Mutating a minibinder against hexulose-6-phosphate synthase

The starting design is a 92-residue minibinder that rests its third and fourth helices against a betaproteobacterial protein annotated as hexulose-6-phosphate synthase, possibly a single domain of it. All structures and outcomes here come from a structural model, so they are plausible predictions that no experiment has checked.

Target sequence: MSKRQKRLERFLAIPKDFRWDELVTVMEDLGFDLDQSGGGSHGHFVLRTDPDKVIATYRPHPNGIMYSVQIKETVKKLKELGVLK

Starting binder sequence: MRATEYEEELVEKIKKFEDKMDEDFRDFAYRVYRLMRRAKDGPDPEAVYQEFRRLFDERLEKFEEGGDYELIFALNDLYDIVIRFFRSSRRD

Structure prediction before any mutation:
Amino acid sequence: MSKRQKRLERFLAIPKDFRWDELVTVMEDLGFDLDQSGGGSHGHFVLRTDPDKVIATYRPHPNGIMYSVQIKETVKKLKELGVLK
Amino acid sequence: MRATEYEEELVEKIKKFEDKMDEDFRDFAYRVYRLMRRAKDGPDPEAVYQEFRRLFDERLEKFEEGGDYELIFALNDLYDIVIRFFRSSRRD
């Protein structure tokens, strides 16, 4: 199993210790680029093959540990966009 | 989707939360709406975009301090509409 596949499986398990940096890596693996051009906690992922497909997100304070509900919402949006089955 | 459709989507989302909004969130939501209108017709949509980014970050910090995750989700839904609006307008 590839490192990419292991990262995706960890993301889909909705772990309680999932970090922002891990999310960015998984989303890049799935074909997104992170846009944080304005700075701050808010950003959005943009699908490289369809720039109208975006997923809004934010980096939690203080240490970038994602809330489980953020991960669930991200998975839900990935399925709605057709990136995940 | 046309720019006016994003404004309509924003208004519908704001109305969906209207009964549960406190005055502070309601004021924030209508500030977001007014900024979207300025970006649609104004000369500097990038400056308005940066103002959106600041407003959302300030509000997120407030909700995180209070632990109100329903309002955080509402905030993220508004942000999603705004981002799609700005990306659509940049192509024109």
């Amino acid at each position: 199993m590839s490192k990419r596949q292991k990262r995706l499986e960890r993301f889909l398990a909705i772990p309680k210790d999932f970090r922002w940096d891990e999310l960015v890596t998984v989303m890049e693996d799935l074909g997104f680029d992170l846009d944080q051009s304005g700075g701050g906690s808010h950003g959005h992922f943009v699908l490289r093959t369809d720039p109208d497909k975006v997923i809004a997100t934010y980096r939690p304070h203080p240490n970038g540990i994602m809330y489980s509900v953020q991960i669930k919402e991200t998975v839900k949006k990935l399925k709605e966009l057709g990136v995940l089955k | 989707m046309r720019a006016t459709e994003y404004e309509e989507e924003l208004v519908e989302k704001i109305k969906k939360f209207e009964d549960k909004m406190d005055e502070d969130f309601r004021d924030f939501a209508y500030r977001v709406y007014r900024l979207m209108r300025r970006a649609k017709d104004g000369p500097d949509p990038e400056a308005v975009y940066q103002e959106f980014r600041r407003l959302f970050d300030e509000r997120l910090e407030k909700f995180e301090e209070g632990g109100d995750y329903e309002l955080i989700f509402a905030l993220n839904d508004l942000y999603d509409i705004v981002i799609r609006f700005f990306r659509s307008s940049r192509r024109d």

Binder helix 3 runs past target His42 toward the loop carrying target His61. Helix 4 crosses the strands bearing target His44, Val54 and Ala56, and reaches the helix at target Val69. Each trial is compared with the reference, the best design so far, which is initially the starting design. Residues belong to the binder unless marked as the target's.

What does p.Glu64Ala do in helix 3? The variant ranks worse. Glu64 hydrogen bonds to the backbone of target His61, which alanine's methyl group cannot do. The model cannot place the variant confidently, so that lost bond is only a likely explanation.

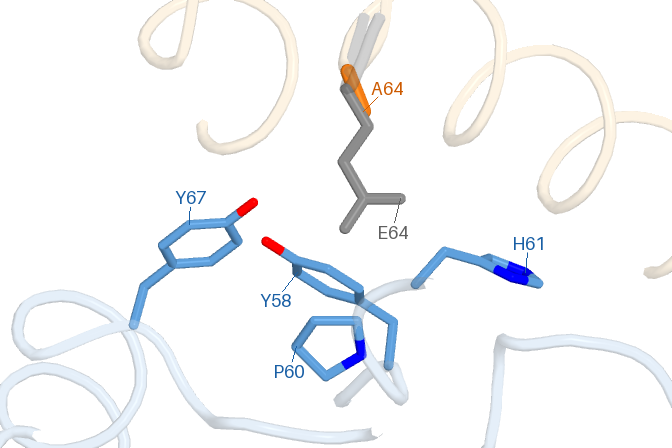
The p.Glu64Ala variant is overlaid on the earlier pose near target Tyr58, His61 and Tyr67, with the old side chain gray, the new one orange and target residues blue. In every panel, a dashed line is a polar contact in that particular model; the text follows the consensus of the predictions, so the two can differ.

How does p.Glu64Ser fare at the same position? It underperforms in silico, again with an uncertain pose. Serine can hydrogen bond, but like alanine it is short and uncharged, suggesting that glutamate's reach or charge matters beside target His61.

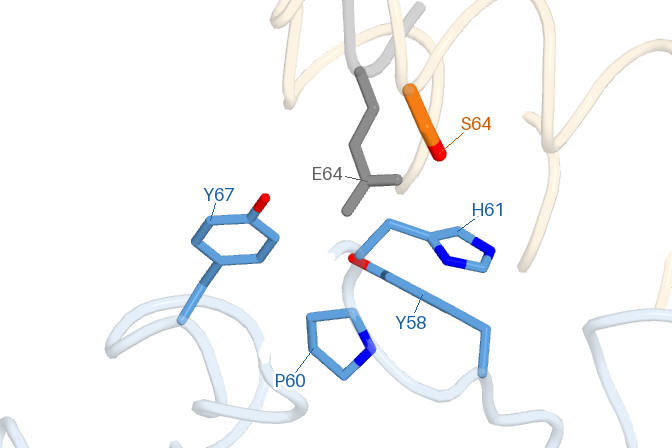
The p.Glu64Ser mutation is shown near target Tyr58, Pro60, His61 and Tyr67.

What happens with p.Asp57His in helix 3 and p.Asp77Tyr in helix 4? Predicted affinity decreases. Asp57 lies against target Gly40 and hydrogen bonds to target Ser41 and His42, while Asp77 only grazes target Lys77. Replacing small acids with rings could disturb either site, but with no reliable pose and two simultaneous changes, the cause stays open.

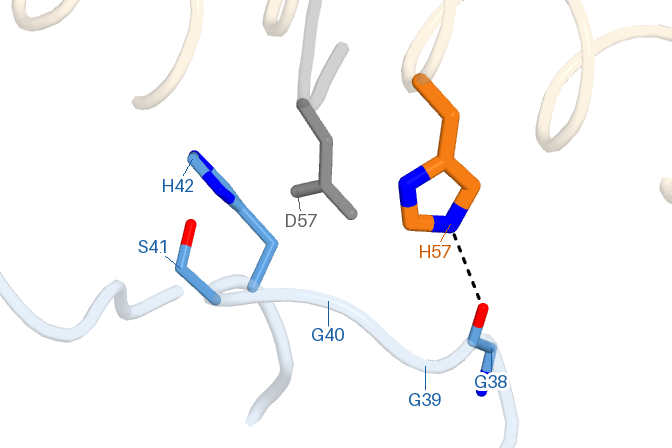
The p.Asp57His mutation is shown beside target Gly40, Ser41 and His42.

How does p.Arg91Glu, at the end of helix 4, compare? It ranks about the same, so the reference stays. A salt bridge with target Asp52 gives way to two neighboring negative charges. The pair may matter little because a chain end can move and water screens exposed charges.

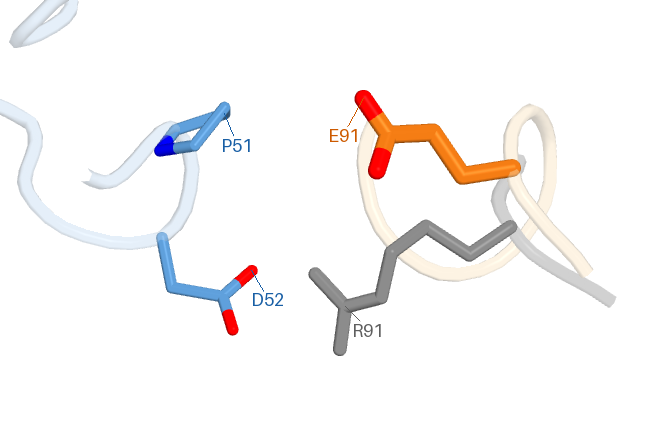
The p.Arg91Glu mutation is shown near target Pro51 and Asp52.

What is the effect of p.Ile83Arg in helix 4? The variant is inferior by the score. Ile83 nestles against target His44 and Val54, whereas the arginine variant has no dependable pose. A long, charged side chain probably suits this snug patch poorly.

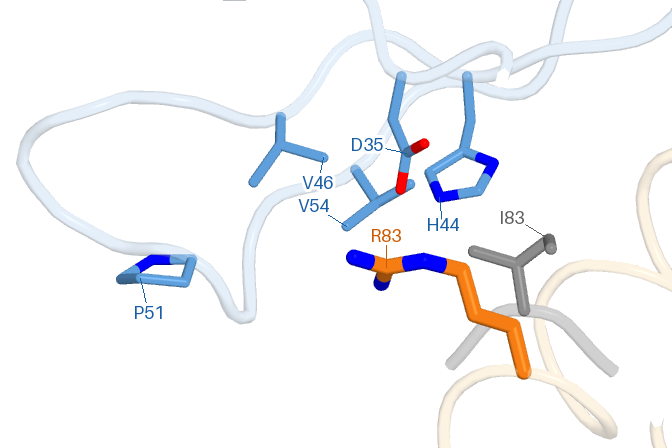
The p.Ile83Arg mutation is shown among target Asp35, His44, Val46 and Val54.

Where does p.Leu75Thr in helix 4 leave the design? Predicted affinity is essentially unchanged. Leu75 only brushes target His42, and the smaller threonine makes no lasting contact, so there seems to be little to lose.

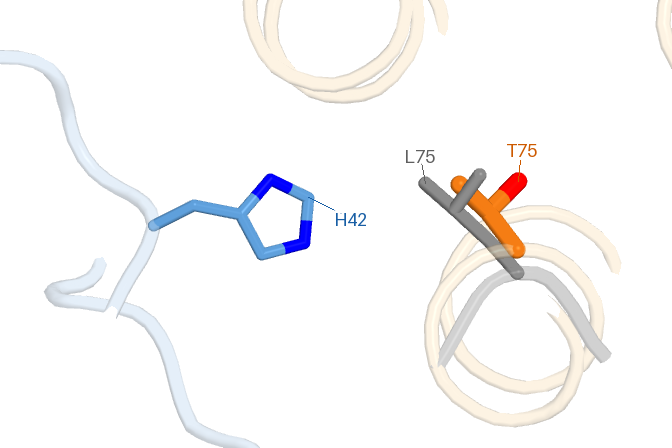
The p.Leu75Thr mutation is shown near target His42.

What comes of p.Leu60Ile in helix 3? It ties with the reference and is not kept. Both isomers sit against target His42 and Tyr58. Other changes may cancel out: Arg87 gains a salt bridge with target Asp35, for example, while Asp57 loses its bond to the backbone of target His42.

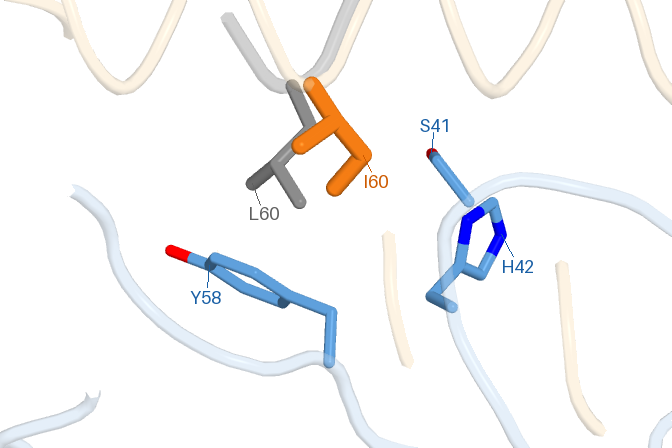
The p.Leu60Ile mutation is shown beside target Ser41, His42 and Tyr58.

How does p.Asp80Glu in helix 4 perform? It outperforms the reference in silico by a wide margin and takes its place. Asp80 scarcely reaches target Val54, Ala56 and Lys77. Glutamate, one carbon longer, lies along target Val54, Ile55 and Ala56, hydrogen bonds to the backbone of that alanine and forms a salt bridge with target Lys77. The extra length apparently brings the same charge within reach of both partners. Elsewhere, Glu64, Tyr69 and Phe73 also gain contacts.

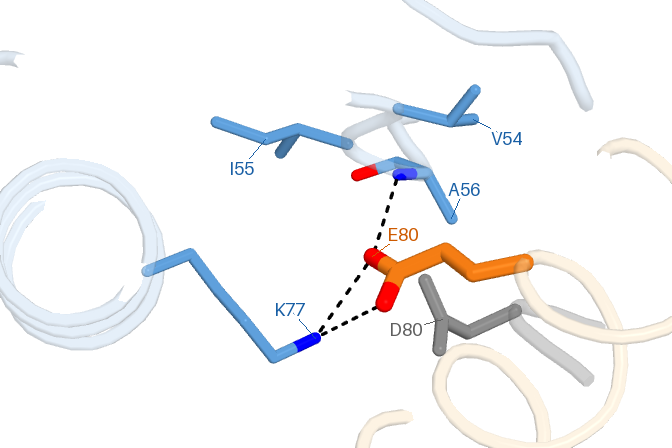
The p.Asp80Glu mutation is shown with target Val54, Ile55, Ala56 and Lys77.

What follows from combining p.Asn76Ser and p.Tyr79Phe in helix 4? Predicted affinity decreases sharply. In the reference, Asn76 hydrogen bonds to target His42 and touches target Ala56, while Tyr79 covers target His42, Gly43, His44 and Ala56 and hydrogen bonds to target His44. Serine hardly reaches the target, and phenylalanine, lacking the hydroxyl, keeps only the alanine contact. Losing both histidine bonds is a plausible cause, though the mutations' shares cannot be separated.

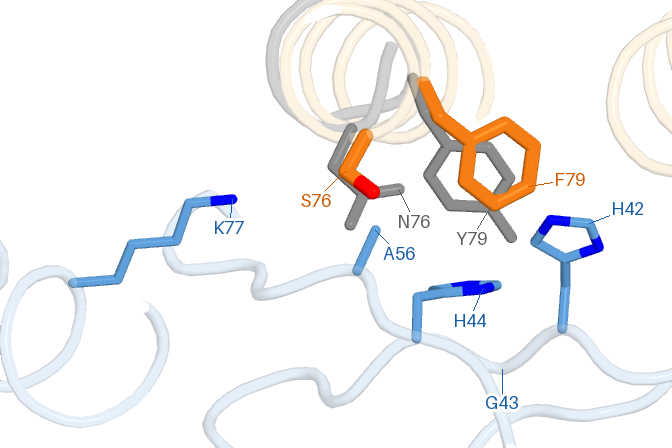
The p.Asn76Ser and p.Tyr79Phe mutations are shown with target His42, His44 and Ala56.

What does p.Glu80Asn do? The variant ranks far worse. Asparagine hydrogen bonds to the backbone of target Val54, but gives up glutamate's packing along the strand, its bond to target Ala56 and its salt bridge with target Lys77. Together with the aspartate result, this suggests that length is important here, probably along with negative charge.

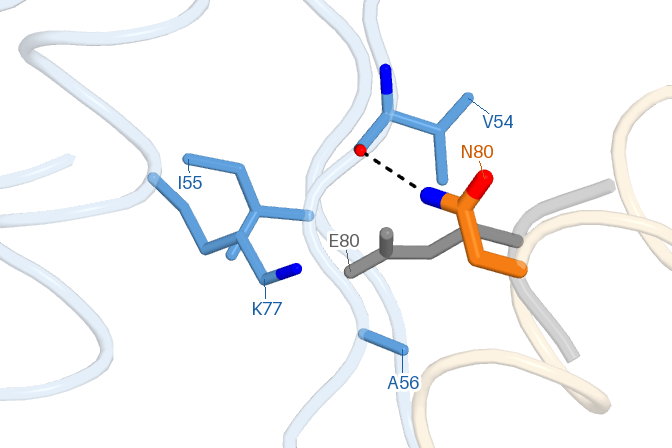
The p.Glu80Asn mutation is shown with target Val54, Ile55, Ala56 and Lys77.

How does the design respond to p.Leu60Ser? It is inferior by the score. Leucine's packing against target His42 and Tyr58 is traded for a hydrogen bond to the histidine. In this background, the bond apparently does not make up for the lost nonpolar contact.

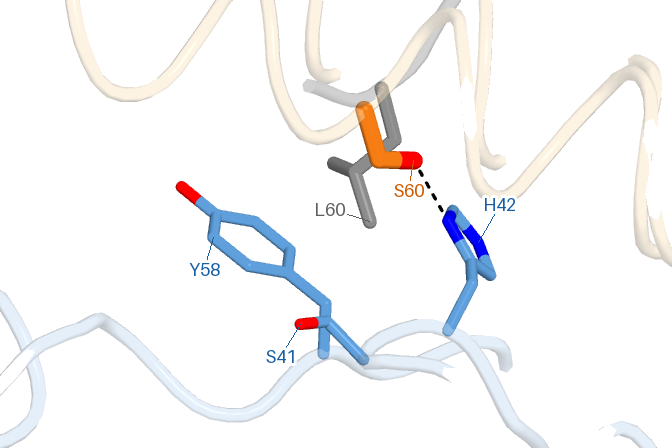
The p.Leu60Ser mutation is shown beside target Ser41, His42 and Tyr58.

What about p.Leu60Tyr in helix 3 with p.Ile72Phe in helix 4? The pair underperforms in silico. Tyr60 keeps leucine's partners, and Phe72 retains target Tyr58 while adding target Gln70. However, Arg53 and Asp57 lose their bonds to the backbone of target His42, although Asp57 now bonds to its side chain. The larger rings may shift helix 3, but neither can be singled out.

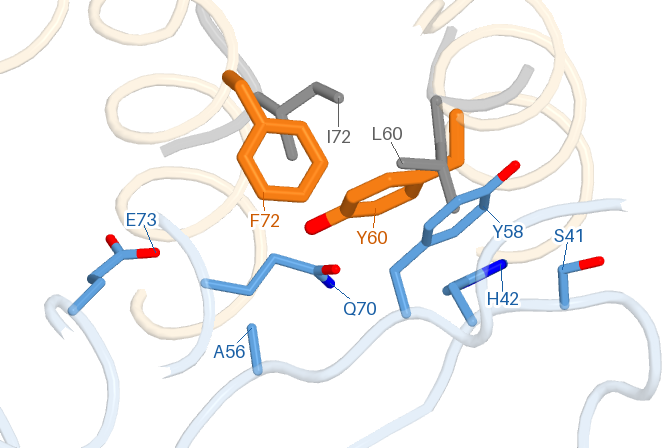
The p.Leu60Tyr and p.Ile72Phe mutations are shown with target His42, Tyr58 and Gln70.

How do p.Phe56Val in helix 3 and p.Tyr69Phe in helix 4 fare together? The variant is superior by the score and becomes the reference, carrying both mutations forward with Glu80. Valine touches target His42 as phenylalanine did, and Phe69 meets target Tyr67 and Val69 as tyrosine did. These unchanged partners do not explain the gain, and neither mutation can be credited alone.

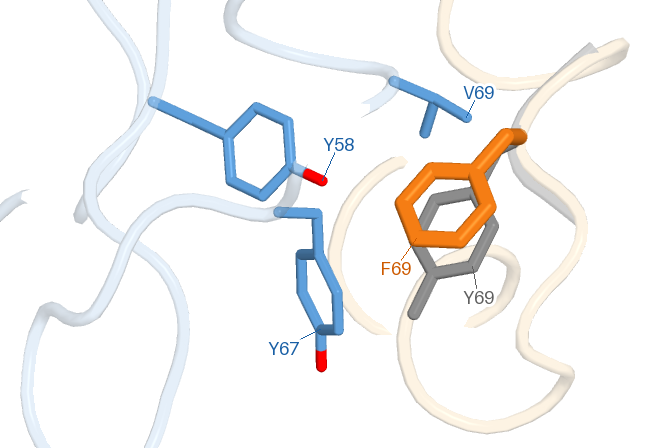
The p.Tyr69Phe mutation is shown with target Tyr58, Tyr67 and Val69.

What does p.Leu60Ser do in this new reference? It ranks about level and is not adopted. Serine again swaps packing for a hydrogen bond to target His42, but now Glu61 touches target His61, and Glu64 both touches and hydrogen bonds to target Tyr67. Those additions may compensate, a reminder that a mutation's effect can depend on its background.

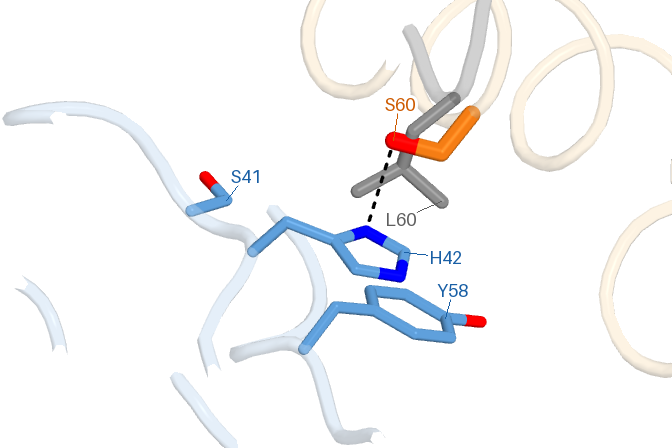
The p.Leu60Ser mutation is shown again with target Ser41, His42 and Tyr58.

What results from p.Tyr6Leu in helix 1 with p.Arg87Leu in helix 4? Predicted affinity holds about steady. Neither residue at position 6 has a persistent target contact. Leu87 keeps arginine's contact with target Val46 but loses the hydrogen bond to the backbone of target Pro51, which seems dispensable in this combination.

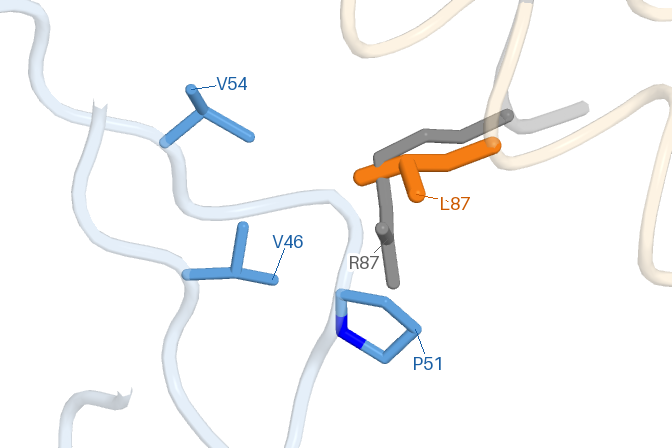
The p.Arg87Leu mutation is shown near target Val46, Pro51 and Val54.

How does p.Leu60Ser combine with p.Ile83Val? The score shows no real difference from the reference. Ser60 again bonds to target His42, and Glu64 again picks up target Tyr67. Val83 preserves isoleucine's contacts with target His44 and Val54. Since the serine alone is neutral in this background, position 83 appears to tolerate a smaller nonpolar side chain.

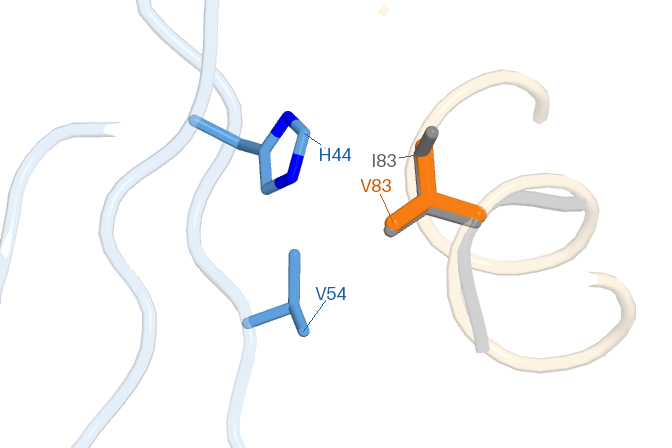
The p.Ile83Val mutation is shown against target His44 and Val54.

What happens with p.Arg53Tyr in helix 3 and p.Phe85Leu in helix 4? The design ranks worse. Tyrosine keeps arginine's contact with target Gly38 but loses its hydrogen bond to the backbone of target His42, and Asp57 loses its own bond to that backbone. Position 85 stays clear of the target either way. Position 53 is thus the likelier cause, though an effect of Leu85 on the binder's fold cannot be excluded.

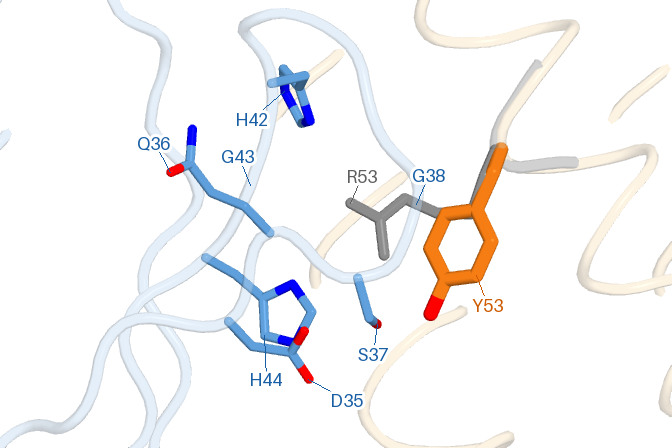
The p.Arg53Tyr mutation is shown near target Ser37, Gly38 and His42.

How does p.Glu61Asp in helix 3 compare? It performs much like the reference in silico and is not kept. Glu61 has no stable target contact, aspartate just skims target His61, and Glu64 gains some packing there. The position appears peripheral.

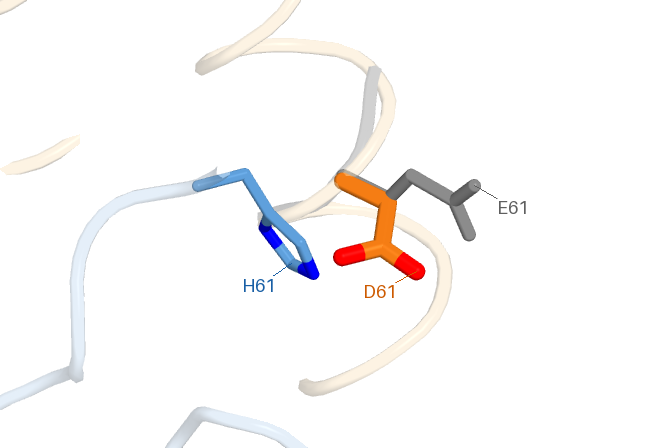
The p.Glu61Asp mutation is shown near target His61.

The best design overall carries p.Phe56Val, p.Tyr69Phe and p.Asp80Glu. It ranks far better than the starting design, and its interface is modelled with confidence.

Final binder sequence: MRATEYEEELVEKIKKFEDKMDEDFRDFAYRVYRLMRRAKDGPDPEAVYQEFRRLVDERLEKFEEGGDFELIFALNDLYEIVIRFFRSSRRD

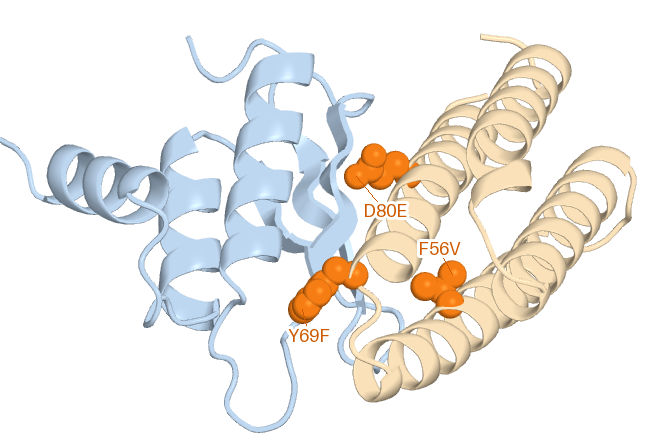
The final complex is shown with the target pale blue, the binder pale orange and the side chains that differ from the start as orange spheres.

The predictions favor, most clearly, glutamate at binder position 80, long enough to reach the backbone of target Ala56 and charged to pair with target Lys77. They also favor Glu64 beside target His61 and a compact nonpolar residue at 83 against target His44 and Val54. On evidence from paired mutations, they support keeping Asn76 and Tyr79 to hydrogen bond with target His42 and His44, and Arg53 and Asp57 to hold the backbone of target His42. Val56 against that histidine and Phe69 against target Tyr67 and Val69 are favored as a pair. At 60, leucine is a dependable choice, isoleucine matches it where tried, and serine's effect varies with the background. Positions 61, 75, 87 and 91 tolerate the replacements tried.

The predictions argue against short side chains at 64 or 80, arginine at 83, simultaneous aromatic rings at 60 and 72, and combinations that strip the hydrogen bonds to target His42 and His44.